# Nanobody substitutions at a helical surface of a Rap1a domain protein

The surface covered by the binder consisted mainly of helices, bordered by loops, and mixed aromatic side chains with charged ones. It belonged to a Rap1a immunity protein domain-containing protein from Methylobacteriaceae, and the binder was a 124-residue nanobody (VHH).

Target sequence: MMKPTAALLFLGLAVPAQAQVTKIVGIGASPCSRFNQDIGEAPAKERDYLAWAQGFMSGALIRAPEGVDGGLDLTPSSMPLNAQADFLRSFCTKRPDLDFMDAVHALYRHLRTLQTL

Starting nanobody: EVQLVESGGGLVQPGGSLRLSCAASRFTIDNYDMYWVRQAPGKGLEWVSEILWFGDTTKYPDSVKGRFTISRDNAKNTLYLQMNSLRPEDTAVYYCAAQSPRSIYPSVDNFDYRGQGTLVTVSS

Backbone model:
């Protein structure tokens, strides 16, 4: 059973303005409003967004810190791909002001909550 | 600056109940995953409850499941912890904490924000 592990570090830092930001690429870098427009106009495009989401989450698993997300199932029977697509659509309908990547972050965290053990 | 301020702690007898509150300022809690964590005397920080910002999914460790309930009121920008059937081992300083959606990995030692804490003592 995977649970958050406690530590005492508190990061109450004042963060200065950053001169450099990480650029996310590909179709998943789109705002939710663009995702909504795209799938409304051409529903088949959703497949491209889902592929991007799966790639992103697989990459997050590969880069997870030691002891984090070990054994996380990105395709659990309790949330098959069509249910994952429903999740992403619901997120972007509720928050068209956010990015599709934010929906994928939320999905990854949600899948973590479904992990038994 | 962002602030999380806990209140509602105190002395309570075993079997009693308390409701903790955490008022947030300078950010809206509806955009964050929110947590209660606690630190018992002489021990490390322990996760107690989690409420995800999307869909309000909640999760609890076995030690408190069924006794504690996390909730939030986004209109009041306030997080709550209802603690029932309290036990002496629940004695701790309780902190509320926030982690932004941009943080994909869980870690109680790397919250974006954590309050100063409120003491709960369960003793006869």
């Amino acid at each position: 059973m995977m649970k958050p592990t406690a530590a005492l570090l508190f990061l109450g830092l004042a963060v200065p303005a950053q001169a450099q930001v990480t650029k996310i690429v590909g179709i998943g870098a789109s705002p939710c409003s663009r995702f909504n427009q795209d799938i409304g106009e051409a529903p088949a495009k959703e497949r491209d967004y889902l592929a991007w989401a799966q790639g992103f989450m697989s990459g997050a698993l590969i880069r997870a810190p030691e002891g984090v997300d070990g054994g996380l199932d990105l395709t659990p029977s309790s949330m098959p791909l069509n249910a994952q697509a429903d999740f992403l659509r619901s997120f972007c309908t509720k928050r068209p002001d956010l990015d599709f990547m934010d929906a994928v972050h939320a999905l990854y965290r949600h899948l973590r909550t479904l992990q038994t053990l | 600056e962002v602030q999380l301020v806990e209140s509602g702690g105190g002395l309570v007898q075993p079997g009693g109940s308390l409701r903790l509150s955490c008022a947030a300022s300078r950010f809206t809690i509806d955009n964050y995953d929110m947590y209660w964590v606690r630190q018992a005397p002489g021990k490390g920080l322990e996760w107690v409850s989690e409420i995800l910002w999307f869909g309000d999914t909640t999760k609890y460790p076995d030690s408190v499941k069924g006794r504690f309930t996390i909730s939030r009121d986004n209109a009041k920008n306030t997080l709550y912890l209802q603690m029932n059937s309290l036990r002496p081992e629940d004695t701790a300083v309780y902190y509320c904490a926030a982690q932004s959606p941009r943080s994909i990995y869980p870690s109680v030692d790397n919250f974006d924000y954590r309050g100063q804490g409120t003491l709960v003592t369960v003793s006869s």

All structures and binding effects were computed rather than measured. Numbering ran sequentially along each chain, without an antibody scheme. Each variant was made from, and compared with, the best design at that point, called the parent.

## CDR3 and its neighbouring loops

The first variant combined p.Asp33Trp and p.Tyr105Val. In CDR1, Asp33 had formed a salt bridge with target Arg109. In CDR3, Tyr105 had rested against target Ala60, Ala64, Pro65 and Val68 and hydrogen-bonded to the Ala60 backbone. The model predicted a weaker interface. No reliable pose emerged, and loss of either the charge pair or the aromatic ring could have been responsible.

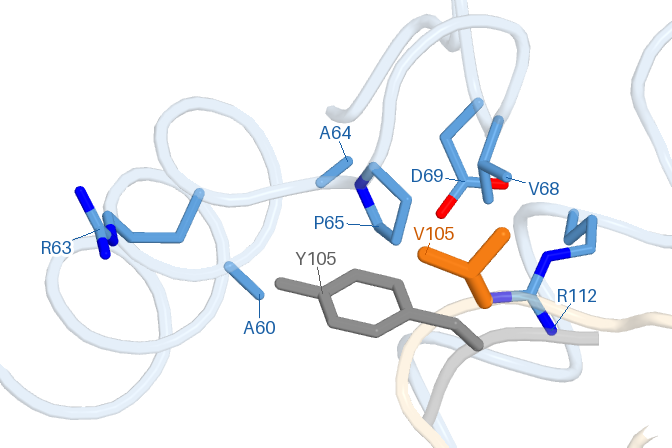
p.Tyr105Val overlaid on the parent's pose near target Ala60, Pro65 and Val68, with the old side chain gray, the new one orange and target residues blue. Only one of the repeated predictions is pictured each time, with dashes for its possible hydrogen bonds; some don't hold up in repeat predictions, and the text doesn't count them.

The substitution p.Val108Pro altered a CDR3 residue with no stable target contact. Its predicted binding outlook was neutral. Proline made no lasting contact either, and valine was retained.

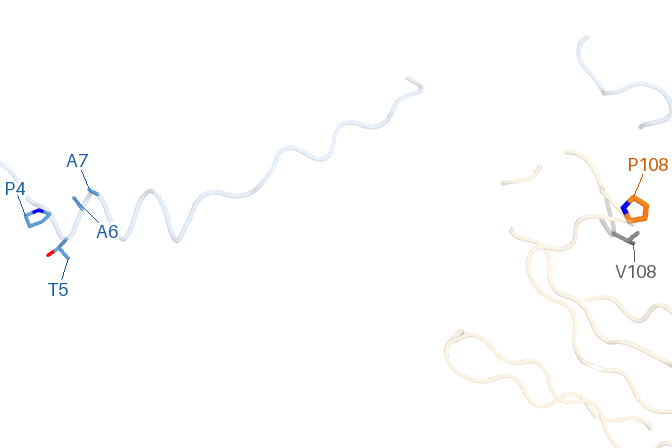
p.Val108Pro with target Pro4, Thr5, Ala6 and Ala7.

Next, p.Ser100Thr changed a residue that had no consistent partner, while p.Tyr105Asp removed the ring lying against target Ala60 and Pro65. Predicted engagement with the target faded. The binder could not be placed with confidence. A carboxylate would probably suit that nonpolar patch poorly, although its effect was not isolated.

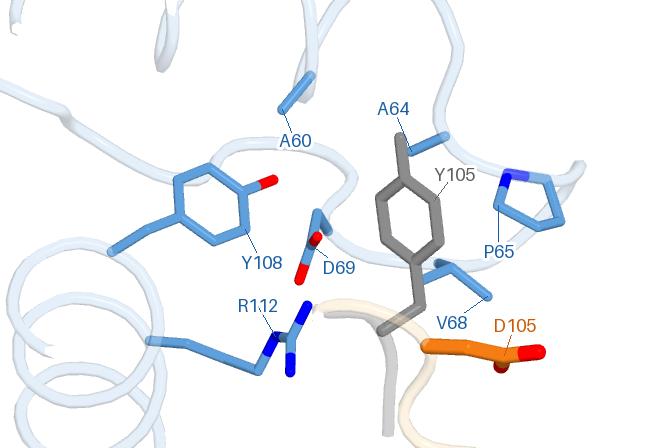
p.Tyr105Asp with target Ala60, Ala64, Pro65 and Val68.

The pair p.Leu52Asn and p.Pro101Trp replaced a CDR2 leucine that touched target Thr113 and a CDR3 proline whose backbone hydrogen-bonded to target His105. Predicted affinity was compromised. The pose was uncertain, leaving lost nonpolar contact and crowding by tryptophan as possible explanations.

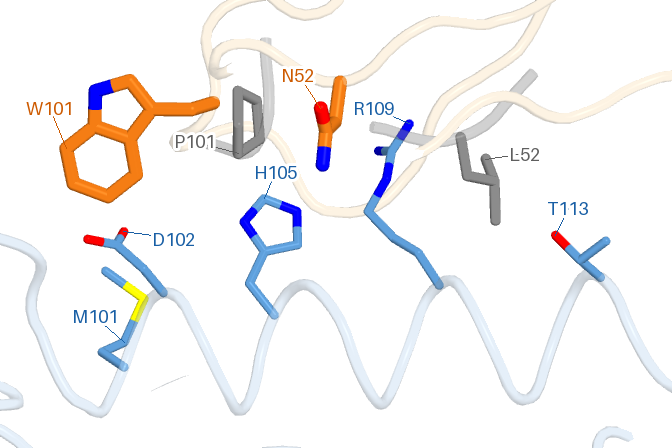
p.Pro101Trp and p.Leu52Asn with target His105, Arg109 and Thr113.

With p.Ile104Leu, the change fell on a CDR3 residue that lay against target Tyr108 and made a backbone hydrogen bond to target Arg112. The result was improved predicted binding, and this variant became the parent. Leucine kept both interactions and also reached target Phe56 and His105. Moving the branch point one carbon outward probably fitted this aromatic surface better.

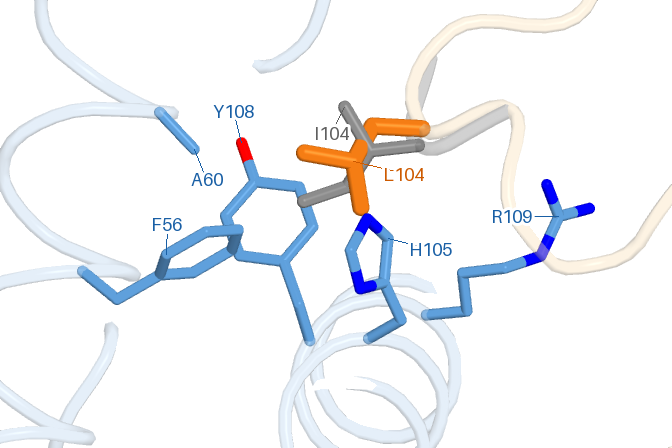
p.Ile104Leu with target Phe56, His105 and Tyr108.

Both p.Asp33Ile and p.Pro106Tyr affected partners of target Arg109, which had formed a salt bridge with the aspartate and touched the proline. This variant was expected to bind far more weakly than the parent. No dependable pose was obtained. Removing the countercharge, adding bulk beside the arginine, or both may have disrupted the site.

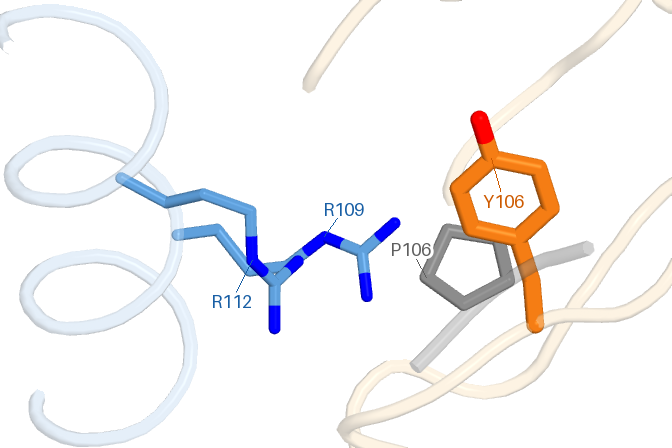
p.Pro106Tyr with target Arg109 and Arg112.

## Along CDR3 to its base

The substitution p.Arg102Leu replaced the binder's salt-bridge partner for target Asp102. The model indicated an interface of about the same strength, and arginine was kept. Leucine only grazed target His105, and binder Lys59 lost its hydrogen bond to the target Arg112 backbone. The salt bridge apparently contributed little net benefit in this parent.

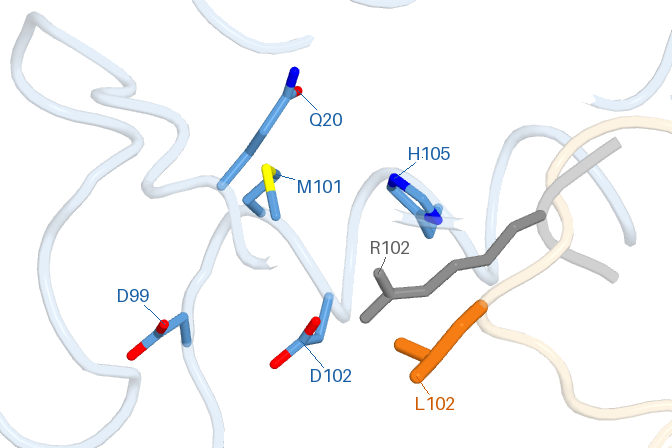
p.Arg102Leu with target Asp99, Asp102 and His105.

At the end of CDR3, p.Tyr113Met changed a residue without a persistent target contact. The computed outlook was neutral, and the parent stood. Methionine likewise found no partner, while the hydrogen bond from binder Asn31 to target Arg95 disappeared at no evident cost.

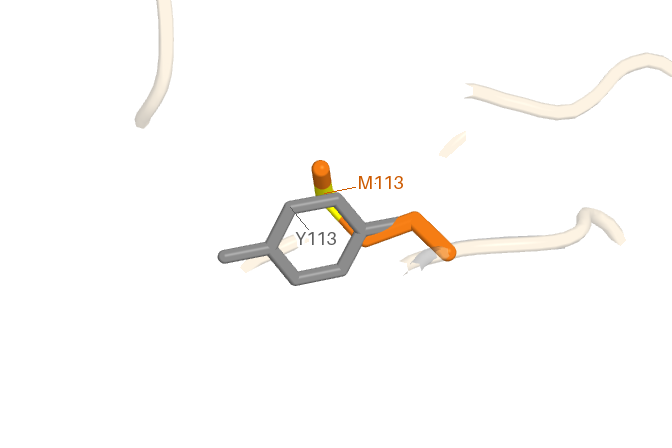
p.Tyr113Met with the parent overlaid on the variant's pose and no target residue near enough to draw.

In p.Pro106Ala, the proline resting on target Arg109 was replaced alone. Modelled engagement intensified, and the substitution was carried forward. Alanine only brushed target Arg109 and Arg112, so direct contacts did not explain the gain. Removing the proline ring may have let the loop settle more favorably.

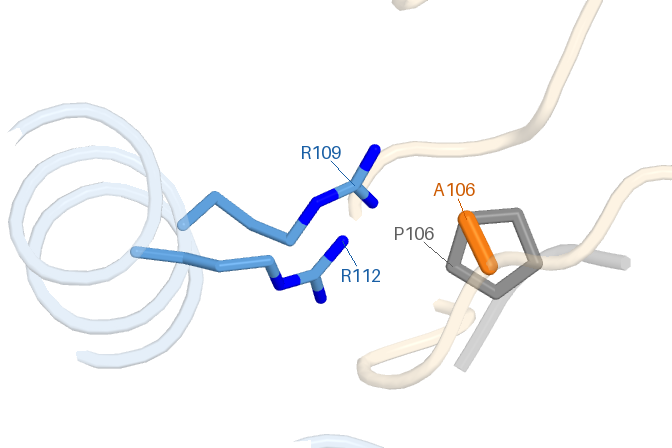
p.Pro106Ala with target Arg109 and Arg112.

The adjacent substitutions p.Gln99Arg and p.Ser100Gly replaced a glutamine with no stable contact and a serine that lightly touched target Arg109. Predicted affinity improved greatly, and both entered the parent. Arg99 made only marginal contact with target Arg109, whereas the Gly100 backbone hydrogen-bonded to it. Binder Glu50 gained a hydrogen bond to target Thr113, and binder Pro101 lost its bond to target His105. Glycine's flexibility may have allowed this rearrangement, but neither substitution was tested alone.

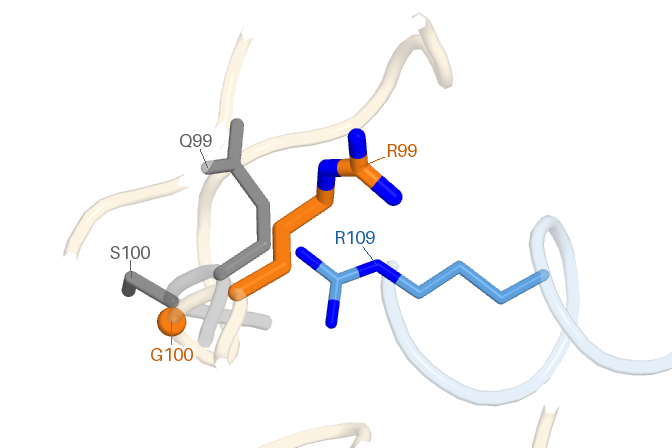
p.Gln99Arg and p.Ser100Gly with target Arg109.

## Polar contacts across the three loops

In CDR2, p.Glu50His, p.Thr57His and p.Lys59Leu were combined. Glu50 had hydrogen-bonded to target Thr113, Thr57 to target His110, and Lys59 to the target Gln115 backbone; the latter two binder residues also touched target Thr113. The outcome was much poorer predicted binding. His50 preserved its bond, but His57 merely leaned on target His110, and Leu59 on target Thr113 and Leu117. Binder Asn31 and Leu52 also lost their contacts with target Arg95 and Thr113, respectively. Packing apparently did not compensate for the missing hydrogen bonds.

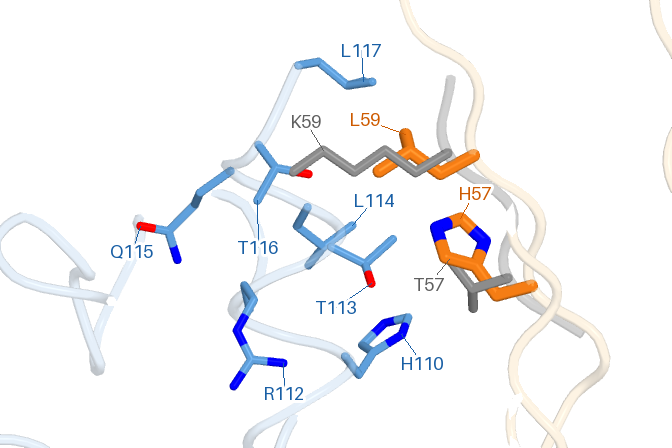
p.Lys59Leu and p.Thr57His with target His110, Thr113, Gln115 and Leu117.

In CDR1, p.Asn31Trp replaced the amide that hydrogen-bonded to target Arg95. The variant was expected to bind much more weakly than the parent. Tryptophan lay against target Leu98 instead, and binder Ala106 gained contact with target Arg112. Because the same hydrogen bond had vanished harmlessly with p.Tyr113Met, the bulk of the indole may have mattered as well.

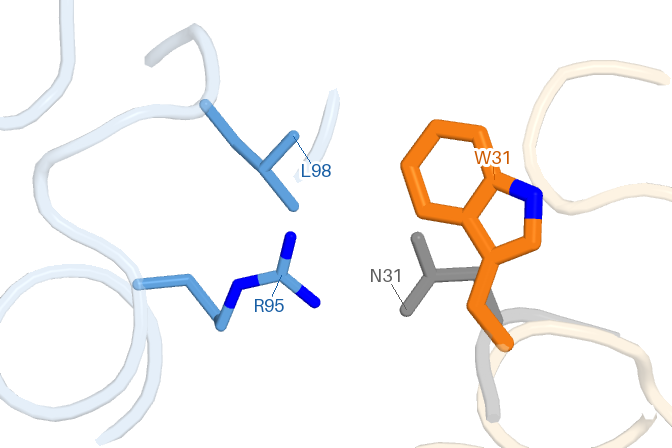
p.Asn31Trp with target Arg95 and Leu98.

Another variant carried p.Gly100Asp, p.Leu104Gln and p.Tyr105Glu. The glycine and leucine backbones had bonded to target Arg109 and Arg112, respectively. The leucine had also touched target His105 and Tyr108, and the tyrosine had covered the patch around target Pro65. The model predicted a greatly weakened interface. It gave no trustworthy pose, but polar side chains were plausibly poor replacements on these hydrophobic surfaces, despite the nearby arginines.

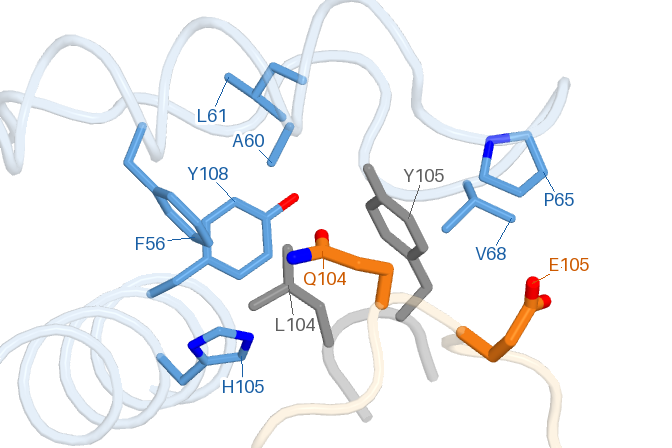
p.Tyr105Glu and p.Leu104Gln overlaid on the parent's pose, with target Phe56, Ala60, Pro65 and Tyr108.

Of the residues changed by p.Ile29Phe, p.Asn31Asp and p.Gly55Ser, only Asn31 had held a stable contact, its hydrogen bond to target Arg95. The predicted binding outlook was positive, and all three were adopted. Asp31 formed a salt bridge with that arginine, Ser55 hydrogen-bonded to target His110, and binder Ala106 settled against target Arg112. Phe29 had no regular partner. Either new polar interaction could have contributed.

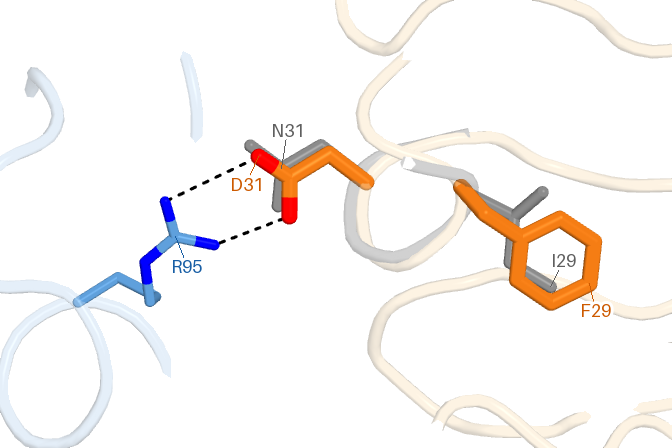
p.Asn31Asp and p.Ile29Phe with target Arg95.

## The CDR2 turn and CDR3

The substitutions p.Phe54Leu and p.Arg102His were made together. Phe54 had nestled among target Phe87, Ser90, Phe91 and Lys94. Arg102 had paired with target Asp99 and Asp102, touched target Met101 and bonded through its backbone to target His105. Predicted engagement fell sharply, and no pose was well defined. The earlier tolerance of leucine at position 102 suggested a role for the lost phenyl ring, but both the replacement and the parent differed here.

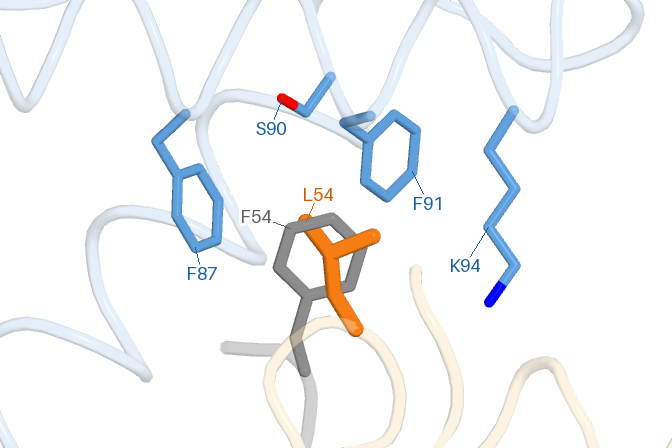
p.Phe54Leu with target Phe87, Ser90, Phe91 and Lys94.

The substitution p.Val108Pro recurred in the current parent, where valine still lacked a stable contact. Predicted affinity was essentially unaltered, and the change was not kept. Proline again found no partner. Binder Lys59 approached the like-charged target Arg112, and binder Leu104 lost its backbone bond to that residue, apparently with little consequence.

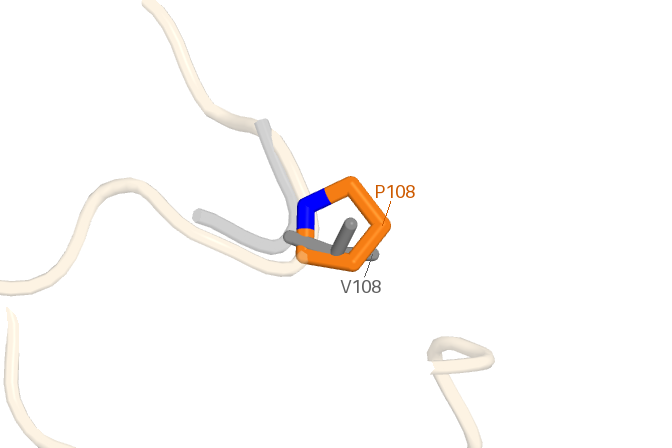
p.Val108Pro, with no target residue close enough to draw.

In CDR2, p.Asp56Gly removed a side chain with no sustained target contact. Modelled binding was about the same, and aspartate stayed. Glycine made no lasting contact either, consistent with a position outside the interface.

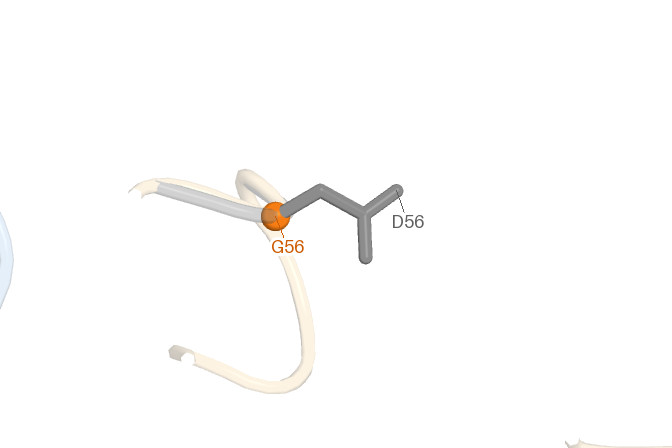
p.Asp56Gly, with no target residue within drawing range.

## The whole interface

The best design carried p.Ile29Phe, p.Asn31Asp, p.Gly55Ser, p.Gln99Arg, p.Ser100Gly, p.Ile104Leu and p.Pro106Ala. Its predicted binding was far better than that of the starting nanobody, and its interface was modelled with confidence.

Final nanobody: EVQLVESGGGLVQPGGSLRLSCAASRFTFDDYDMYWVRQAPGKGLEWVSEILWFSDTTKYPDSVKGRFTISRDNAKNTLYLQMNSLRPEDTAVYYCAARGPRSLYASVDNFDYRGQGTLVTVSS

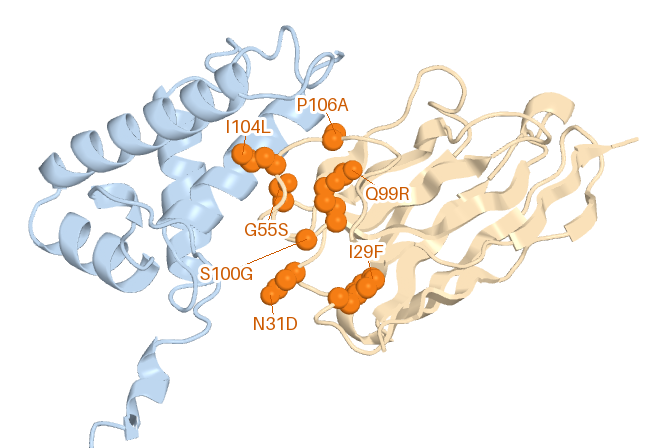
The final complex, with the target pale blue, the binder pale orange and side chains differing from the start as orange spheres.

The predictions favored a binder that covered the target's nonpolar patches, with Leu104 against target His105 and Tyr108, Tyr105 beside target Ala60 and Pro65, and Trp53 and Phe54 around target Phe91. They also favored designs with aspartates at binder positions 31 and 33, facing target Arg95 and Arg109, and hydrogen-bonding side chains at 50, 55, 57 and 59, facing the stretch from target His110 to Gln115. Small residues suited positions 100 and 106, in a loop whose backbone engaged target Arg109 and Arg112. Among the gains, only Leu104 and Ala106 were tested singly.

The predictions disfavored tryptophan at binder position 31, along with combinations that removed Asp33, Phe54, Tyr105 or the CDR2 hydrogen bonds, or that paired Asn52 with Trp101. The substitutions tried at binder positions 56, 108 and 113 offered no predicted advantage.